# Tuning a minibinder against D,D-heptose 1,7-bisphosphate phosphatase

The surface that this binder covers on D,D-heptose 1,7-bisphosphate phosphatase centres on an exposed β-strand, flanked by helices and followed by a histidine-bearing loop. The 66-residue binder lays its second strand alongside the target's, while its second helix covers a neighbouring patch.

Target sequence: MKLIILDRDGVLNHDRDDFVKSADEWVPIEGSMDAVAFLKQADYTVVVATNQSGIGRHYFTMQDLNEMHEKLHRLAREAGGGIDGIWFCPHTDSARCHCRKPKPGMVEDILDRFNMSAEGVYMVGDSLRDLQAIAAVGGQPVLVLTGKGKKTLAAGGLPENTQVFDDLLAFAKHLNTQPAPQQDALCSG

Starting binder: MVEIPFYEDDPEYKESKKIFEELKEKYLKENGGKLTKEQFNKLIDEFIEELQKRGLPGDYHFIILN

Predicted complex (target, then binder):
Amino acid sequence: MKLIILDRDGVLNHDRDDFVKSADEWVPIEGSMDAVAFLKQADYTVVVATNQSGIGRHYFTMQDLNEMHEKLHRLAREAGGGIDGIWFCPHTDSARCHCRKPKPGMVEDILDRFNMSAEGVYMVGDSLRDLQAIAAVGGQPVLVLTGKGKKTLAAGGLPENTQVFDDLLAFAKHLNTQPAPQQDALCSG
Amino acid sequence: MVEIPFYEDDPEYKESKKIFEELKEKYLKENGGKLTKEQFNKLIDEFIEELQKRGLPGDYHFIILN
Repeated sequence: MKLIILDRDGVLNHDRDDFVKSADEWVPIEGSMDAVAFLKQADYTVVVATNQSGIGRHYFTMQDLNEMHEKLHRLAREAGGGIDGIWFCPHTDSARCHCRKPKPGMVEDILDRFNMSAEGVYMVGDSLRDLQAIAAVGGQPVLVLTGKGKKTLAAGGLPENTQVFDDLLAFAKHLNTQPAPQQDALCSG
Repeated sequence: MVEIPFYEDDPEYKESKKIFEELKEKYLKENGGKLTKEQFNKLIDEFIEELQKRGLPGDYHFIILN
């Protein structure tokens, strides 16, 4: 099977300095839902691994988080794709957990659930911690330049094999580089 | 659905898991063996709050499958 792990904030939806705290504040990045559809068309299982310390900080509730993710699922389906699962870590840095990125706990659990090694598994993020989480298990880090991505690139220190794309859609199109030849001559001519 | 990670050998994880199961059992008894979506949300919020009050590590994460 083919597996892609996506960060949420800065990859699928616009990030916020004051946290994304509700479905109203959860706003998809242009092209991100189409990107998910392209990944599903390319036969990828698409999952999300997201740090959501707003829960541990009590800035928003599980009801708020579930409403955001219901919006994500709905918009992804409307674009012709879908999200196969969402892993989230509710902790602050002080919680001493093993799941908060850059620690690989969520990535490890995803791999175990799908009975996969990390080899060839992409993780797409906008922050160094995303790249470090997948690199720690030997997977393939992918940086997108949406969200914090330009700042992340400029700061350096990326895992050695990191691939870089302008946004999730650019990466998704790259993976789906071998579509069936279907240039419709009637549309073009 | 809530799934707890595979760090079962950690003694603090066992205490956290026990707390989660006790909270889950409370809500199941209140609703005849089923959790409503609202009860599930409250269960998770209460679990996190209880761990923080006790100073227990949060060596867990949540999985929501569709």

Every structure and outcome here is a computed view of the interface, not a laboratory measurement. Each round mutates the best design so far and is compared with it.

## Round 1: Y60D + H61K

With Y60D + H61K, the binder is predicted to hold the target more loosely. In the starting binder's second strand, Tyr60 rests against target Pro90 and His91. Its neighbour His61 touches target Trp87, Cys99 and Met106 and hydrogen-bonds to Asp109. The variant cannot be placed reliably, perhaps because charged side chains replace this ring packing poorly. The starting design stays.

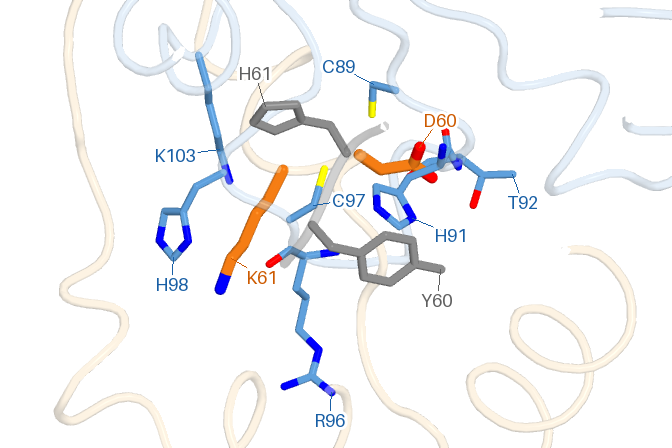
Y60D + H61K overlaid on the earlier pose near target His91, Arg96 and His98, with old side chains gray, new ones orange and target residues blue. Here and below, any dashes link polar atoms that lie close in one sampled model; the text goes by what most predictions agree on, which may be fewer bonds.

## Round 2: F6S + F62L

Modelling F6S + F62L suggests poorer binding. Binder Phe6, in the first strand, touches target Asp112. Binder Phe62, in the second, pairs its backbone with target Phe88 and lies against Phe88 and Pro90. Both replacements remove aromatic surface, a plausible cost, but no dependable complex emerges to show which matters. Neither is kept.

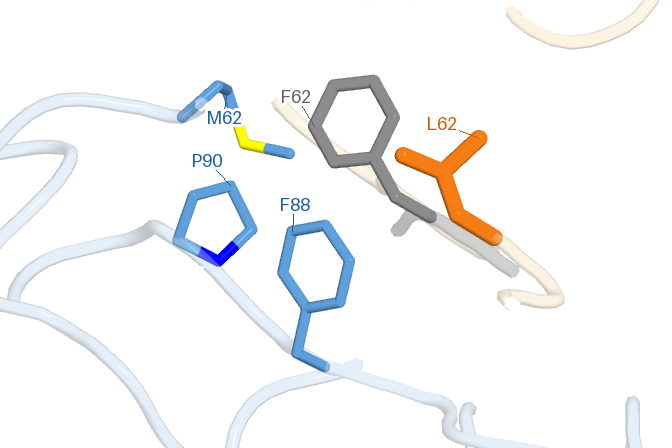
F62L beside target Met62, Phe88 and Pro90.

## Round 3: Y7L + H61Y

The predicted consequence of Y7L + H61Y is weakened binding. The binder's loop residue Tyr7 only grazes target Gly105, whereas its His61 is well packed and bonded to target Asp109. Tyrosine may be too long for the histidine's site, although the variant's position is uncertain and Y7L could contribute. The pair is dropped.

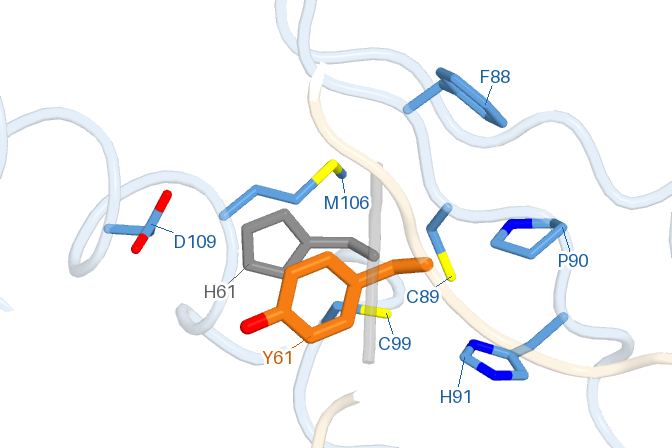
H61Y among target Cys99, Met106 and Asp109.

## Round 4: D45R + I63F

Given D45R + I63F, the binder is expected to attach more loosely. Asp45, in its second helix, contacts target Thr61 and Met62 and hydrogen-bonds to the Met62 backbone. Its strand residue Ile63 leans on target Trp87. Arginine cannot accept a hydrogen bond as aspartate does, and phenylalanine needs more room than isoleucine. Either could explain why no convincing arrangement results, and the starting design remains.

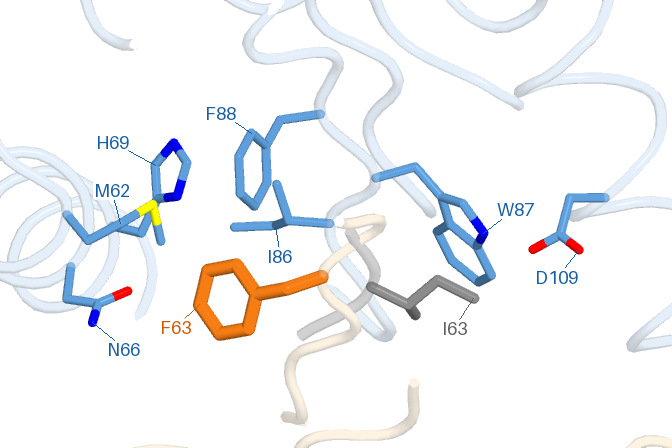
I63F near target Ile86, Trp87 and Phe88.

## Round 5: E3Q + P57E

Computing the effect of E3Q + P57E suggests far better binding. In the binder's first strand, the salt bridge from Glu3 to target Arg113 becomes a hydrogen bond from Gln3. In the binder's loop before the second strand, Pro57 lies against target Arg96, whereas Glu57 touches target Ala95 and hydrogen-bonds through its own backbone to target His91.

Removing proline frees a backbone amide and relaxes the chain, which may let the loop settle, though the two mutations are not tested apart. Both are carried forward.

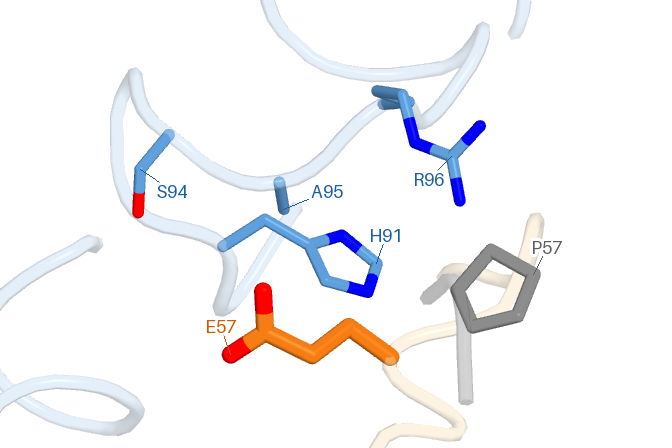
P57E beside target His91, Ala95 and Arg96.

## Round 6: Y7I + L65K

The computed result of Y7I + L65K is greatly weakened binding. Binder Tyr7 now hydrogen-bonds to the backbone of target Gly105, which an isoleucine side chain cannot do. Binder Leu65, at the end of the second strand, brushes a target patch including Trp87 and Arg113, where lysine might meet repulsion. The variant has no reliable placement to confirm either idea and is set aside.

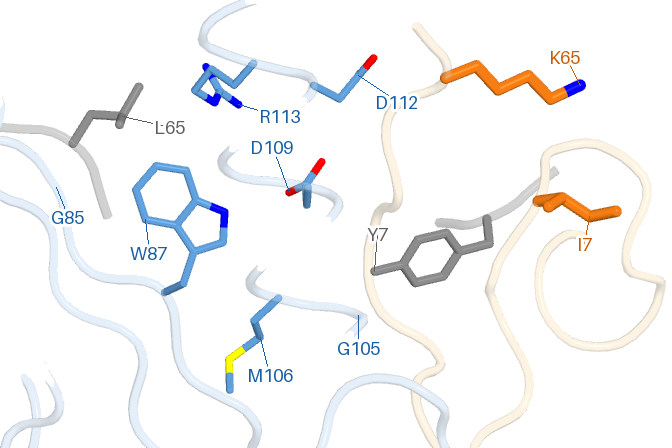
Y7I + L65K overlaid on the earlier pose near target Trp87, Gly105 and Arg113.

## Round 7: F40Y + I64E

With F40Y + I64E, the binder is predicted to hold the target more tightly. Position 40, in its second helix, makes no lasting target contact with either ring. At binder position 64, glutamate keeps the strand's backbone bond to target Ile86 and trades isoleucine's packing against target Phe88 for a hydrogen bond to target His73. A carboxylate suits a histidine partner, but the benefit may also come from wider shifts.

Binder Val2 gains contact with target Phe88, and binder Asn66 pairs its backbone with target Asp84. Meanwhile, binder Gln3 loses its bond to target Arg113, and binder Pro5 draws back from target Asp109. Both mutations are kept.

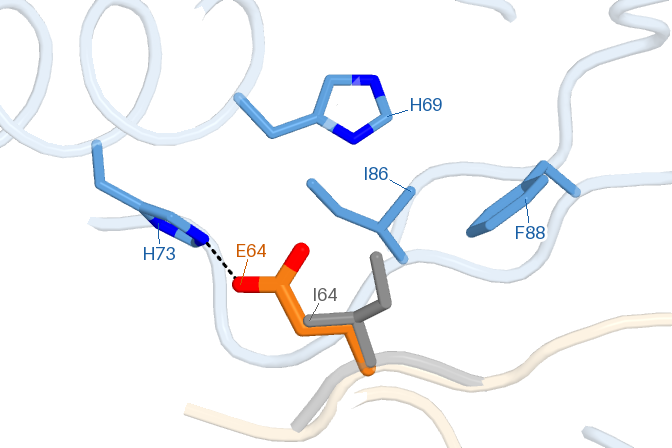
I64E among target His69, His73, Ile86 and Phe88.

## Round 8: D45M + H61K

Modelling D45M + H61K suggests much poorer binding. Methionine cannot reproduce the hydrogen bond from binder Asp45 to the backbone of target Met62. Lysine could in principle pair with target Asp109, but lacks the compact shape of binder His61. No trustworthy complex appears, and the pair is discarded. Both positions have figured in earlier losses, though never alone.

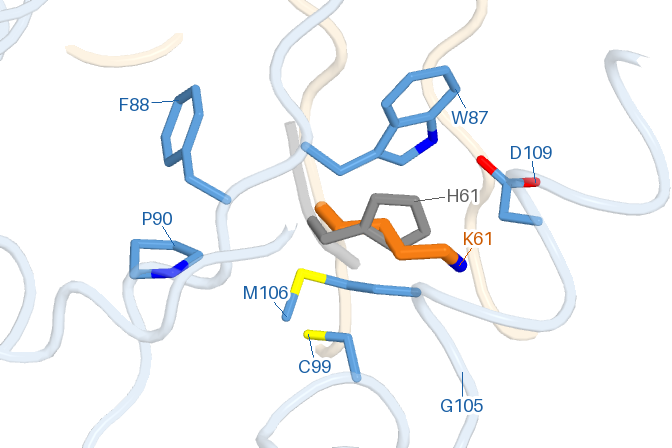
H61K near target Cys99, Met106 and Asp109.

## Round 9: V2D + I48F

The expected consequence of V2D + I48F is sharply weakened binding. Val2, at the binder's N-terminal end, sits against target Met62 and Phe88, a nonpolar patch ill suited to aspartate. Ile48, in the binder's second helix, only skims target Ile55, so its contacts say little about the effect of a larger ring. The variant's placement is unresolved, and neither mutation stays.

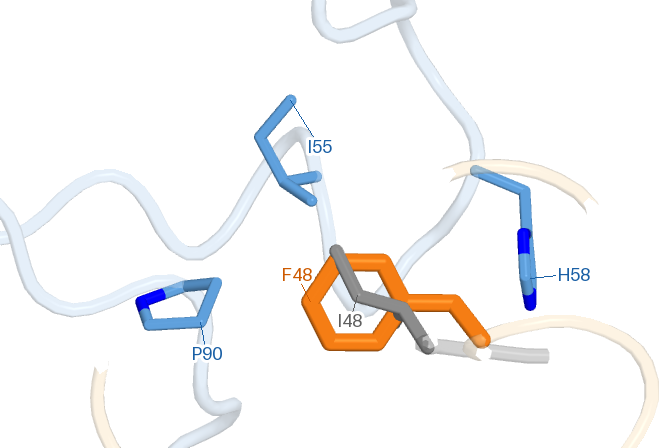
I48F beside target Ile55, His58 and Pro90.

## Round 10: G58A + E64K

Carrying G58A + E64K, the binder is predicted to attach far more loosely. Its Gly58 lightly touches target His91 and Cys97, and may allow a loop conformation that alanine resists. E64K reverses the charge of the binder side chain bonded to target His73. Either could be disruptive, but there is no dependable structure to decide between them. The best design so far stands.

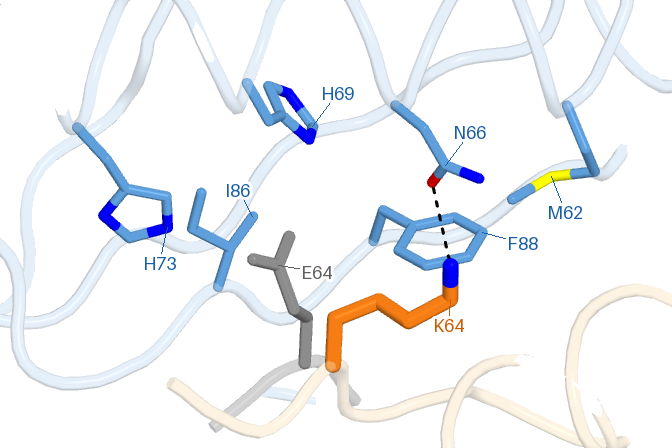
E64K near target His69, Glu70 and His73.

## Round 11: E57M + N66D

The calculation for E57M + N66D points to much poorer binding. Binder Glu57 contacts target His91 and Ala95. The binder's terminal Asn66 lies against target His73 and Asp84 and bonds to the backbones of Ile83 and Asp84. Aspartate would remove a hydrogen-bond donor and bring negative charge near target Asp84, while methionine makes the binder's loop less polar. These remain possible causes, since the variant cannot be positioned with confidence. Both mutations are dropped.

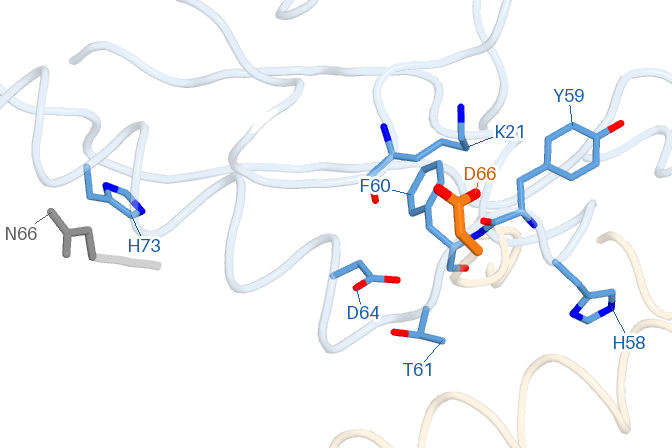
N66D with the variant overlaid on the earlier pose, showing target His58, Tyr59, Phe60 and His73.

## Round 12: P5K + N66R

The predicted consequence of P5K + N66R is greatly strengthened binding. In the binder's first strand, Pro5 hardly reaches target Asp109, whereas Lys5 lies against it. Binder Arg66 retains the backbone pairing with target Asp84 but gives up asparagine's other contacts. Binder Tyr7 also settles against target His98, Cys99 and Gly105.

Both new side chains bring positive charge near target aspartates, which may help even though neither forms a salt bridge. Removing proline may also let the first strand adjust. The pair is carried forward.

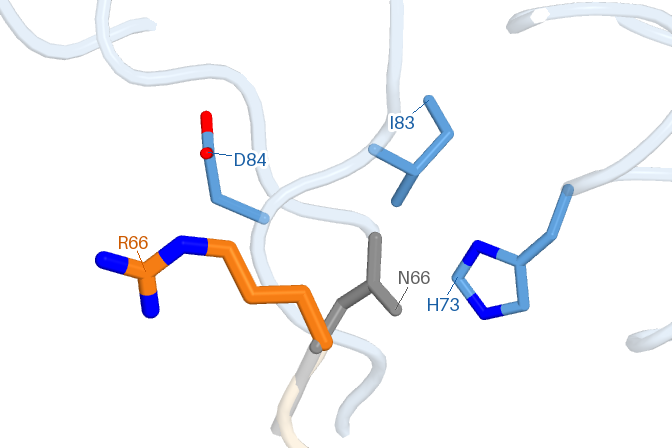
N66R beside target His73, Ile83 and Asp84.

## Round 13: Y60Q + E64Y

With Y60Q + E64Y, the binder is expected to hold the target far more loosely. Binder Tyr60 covers target Pro90 and His91. Binder Glu64 bonds to target His73 and Ile86, despite lying near the like charge of target Glu70. Tyrosine would remove that repulsion, yet the variant finds no reliable fit and is rejected. Losing the carboxylate, adding bulk in its place or losing the Tyr60 ring may outweigh any relief.

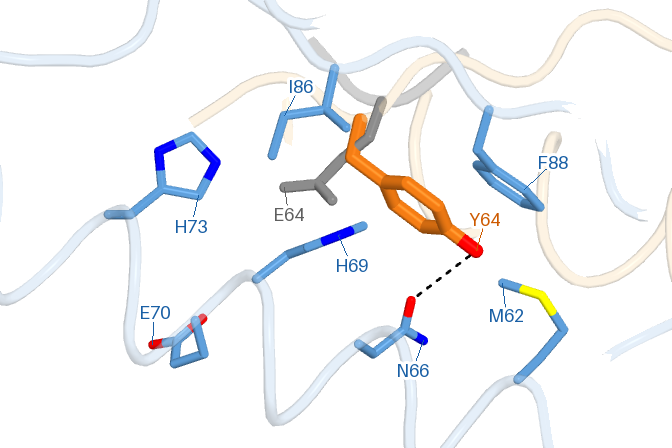
E64Y among target Glu70, His73, Ile86 and Phe88.

## Round 14: H61Q + R66N

Modelling H61Q + R66N suggests essentially unchanged binding. Binder Gln61 keeps histidine's contacts with target Cys99 and Met106, loses Trp87 and Asp109, and bonds to the Gly105 backbone instead. Binder Asn66 recovers its contacts with target His73, Ile83 and Asp84.

Elsewhere, binder Lys5 forms a salt bridge with target Asp109 and binder Glu64 no longer sits close to target Glu70, but binder Tyr7 loses some packing. Gains and losses appear to balance, and the best design so far is retained.

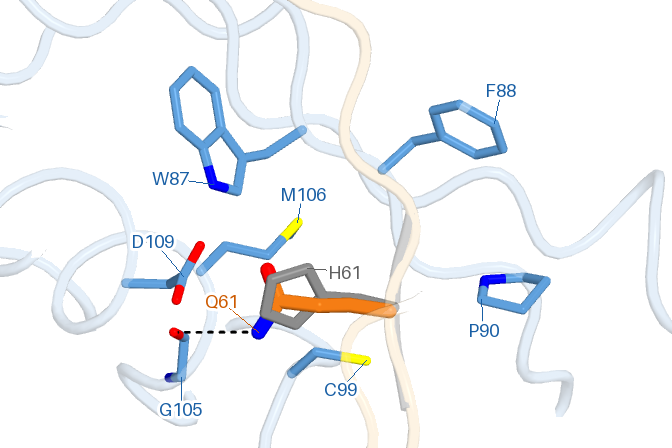
H61Q near target Cys99, Gly105, Met106 and Asp109.

## Round 15: D10Y + Y60V

The computed consequence of D10Y + Y60V is preserved binding. Binder loop position 10 exchanges a salt bridge with target Arg96 for packing against target His98. Binder Val60 loses tyrosine's packing on target Pro90 and His91, but bonds to His91 through its backbone. Binder Ile48 now meets target Pro90, and the binder's loop from Glu57 to Asp59 rearranges its hydrogen bonds. The Tyr60 ring thus seems dispensable in this setting. The pair is not adopted.

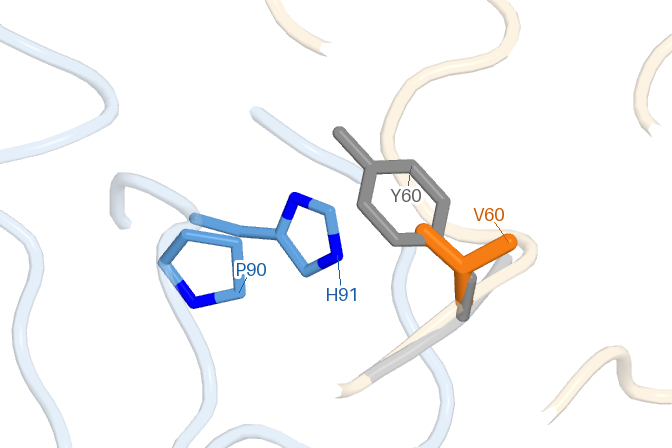
Y60V beside target Pro90 and His91.

## Round 16: Y7R + F62E

Given Y7R + F62E, the binder is predicted to attach much more loosely. Binder Tyr7 nestles against target His98, Cys99 and Gly105, while binder Phe62 covers target Phe88 and Pro90. Both rings give way to charged groups, which are probably costly to bury here. No credible complex results, and the mutations are discarded.

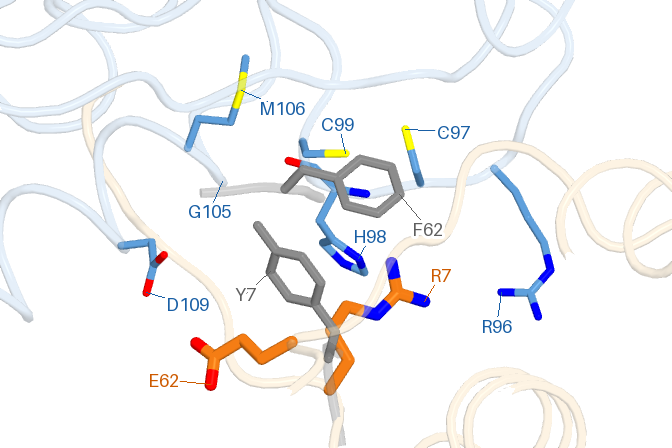
Y7R + F62E overlaid on the earlier pose near target His98, Cys99, Gly105 and Met106.

## What the target asks of a binder

The best design overall comes from round 12. It carries E3Q + P5K + F40Y + P57E + I64E + N66R and is predicted to bind far better than the start.

Final binder: MVQIKFYEDDPEYKESKKIFEELKEKYLKENGGKLTKEQYNKLIDEFIEELQKRGLEGDYHFIELR

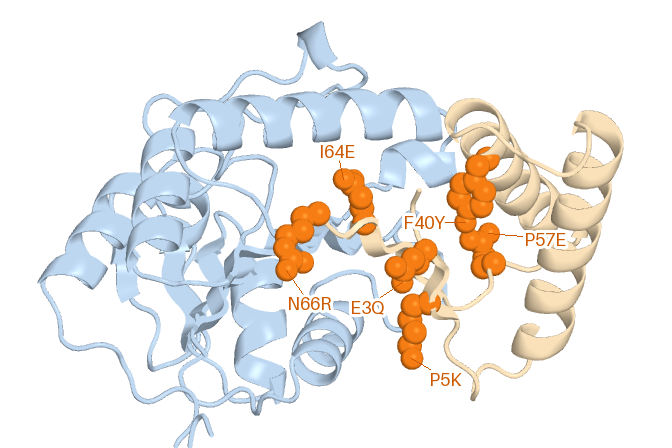
The final complex, with the target pale blue, the binder pale orange and side chains that differ from the start as orange spheres.

The predictions favor a binder strand whose positions 62, 64 and 66 pair with the backbones of target Phe88, Ile86 and Asp84. Because mutations come in pairs, side-chain preferences are inferences. Along this stretch they point to histidine or possibly glutamine at 61, phenylalanine at 62, nonpolar residues at 63 and 65 against target Trp87, and glutamate at 64 facing target His73. Binder position 60 can accommodate tyrosine or valine, and 66 arginine or asparagine.

Around the strand, the favored binder has a nonpolar Val2, a Tyr7 that both packs and hydrogen-bonds, and an Asp45 that reaches the backbone of target Met62. It keeps Gly58 and has Lys5 and Glu57 in place of prolines.

The predictions argue against charge at binder positions 2 and 62, lysine or tyrosine at 61 or 64, aspartate at 66, and replacing Tyr7 or Asp45. Overall, they favor extended backbone pairing, nonpolar cover over target Phe88 and Pro90, and complementary polar groups around the rim.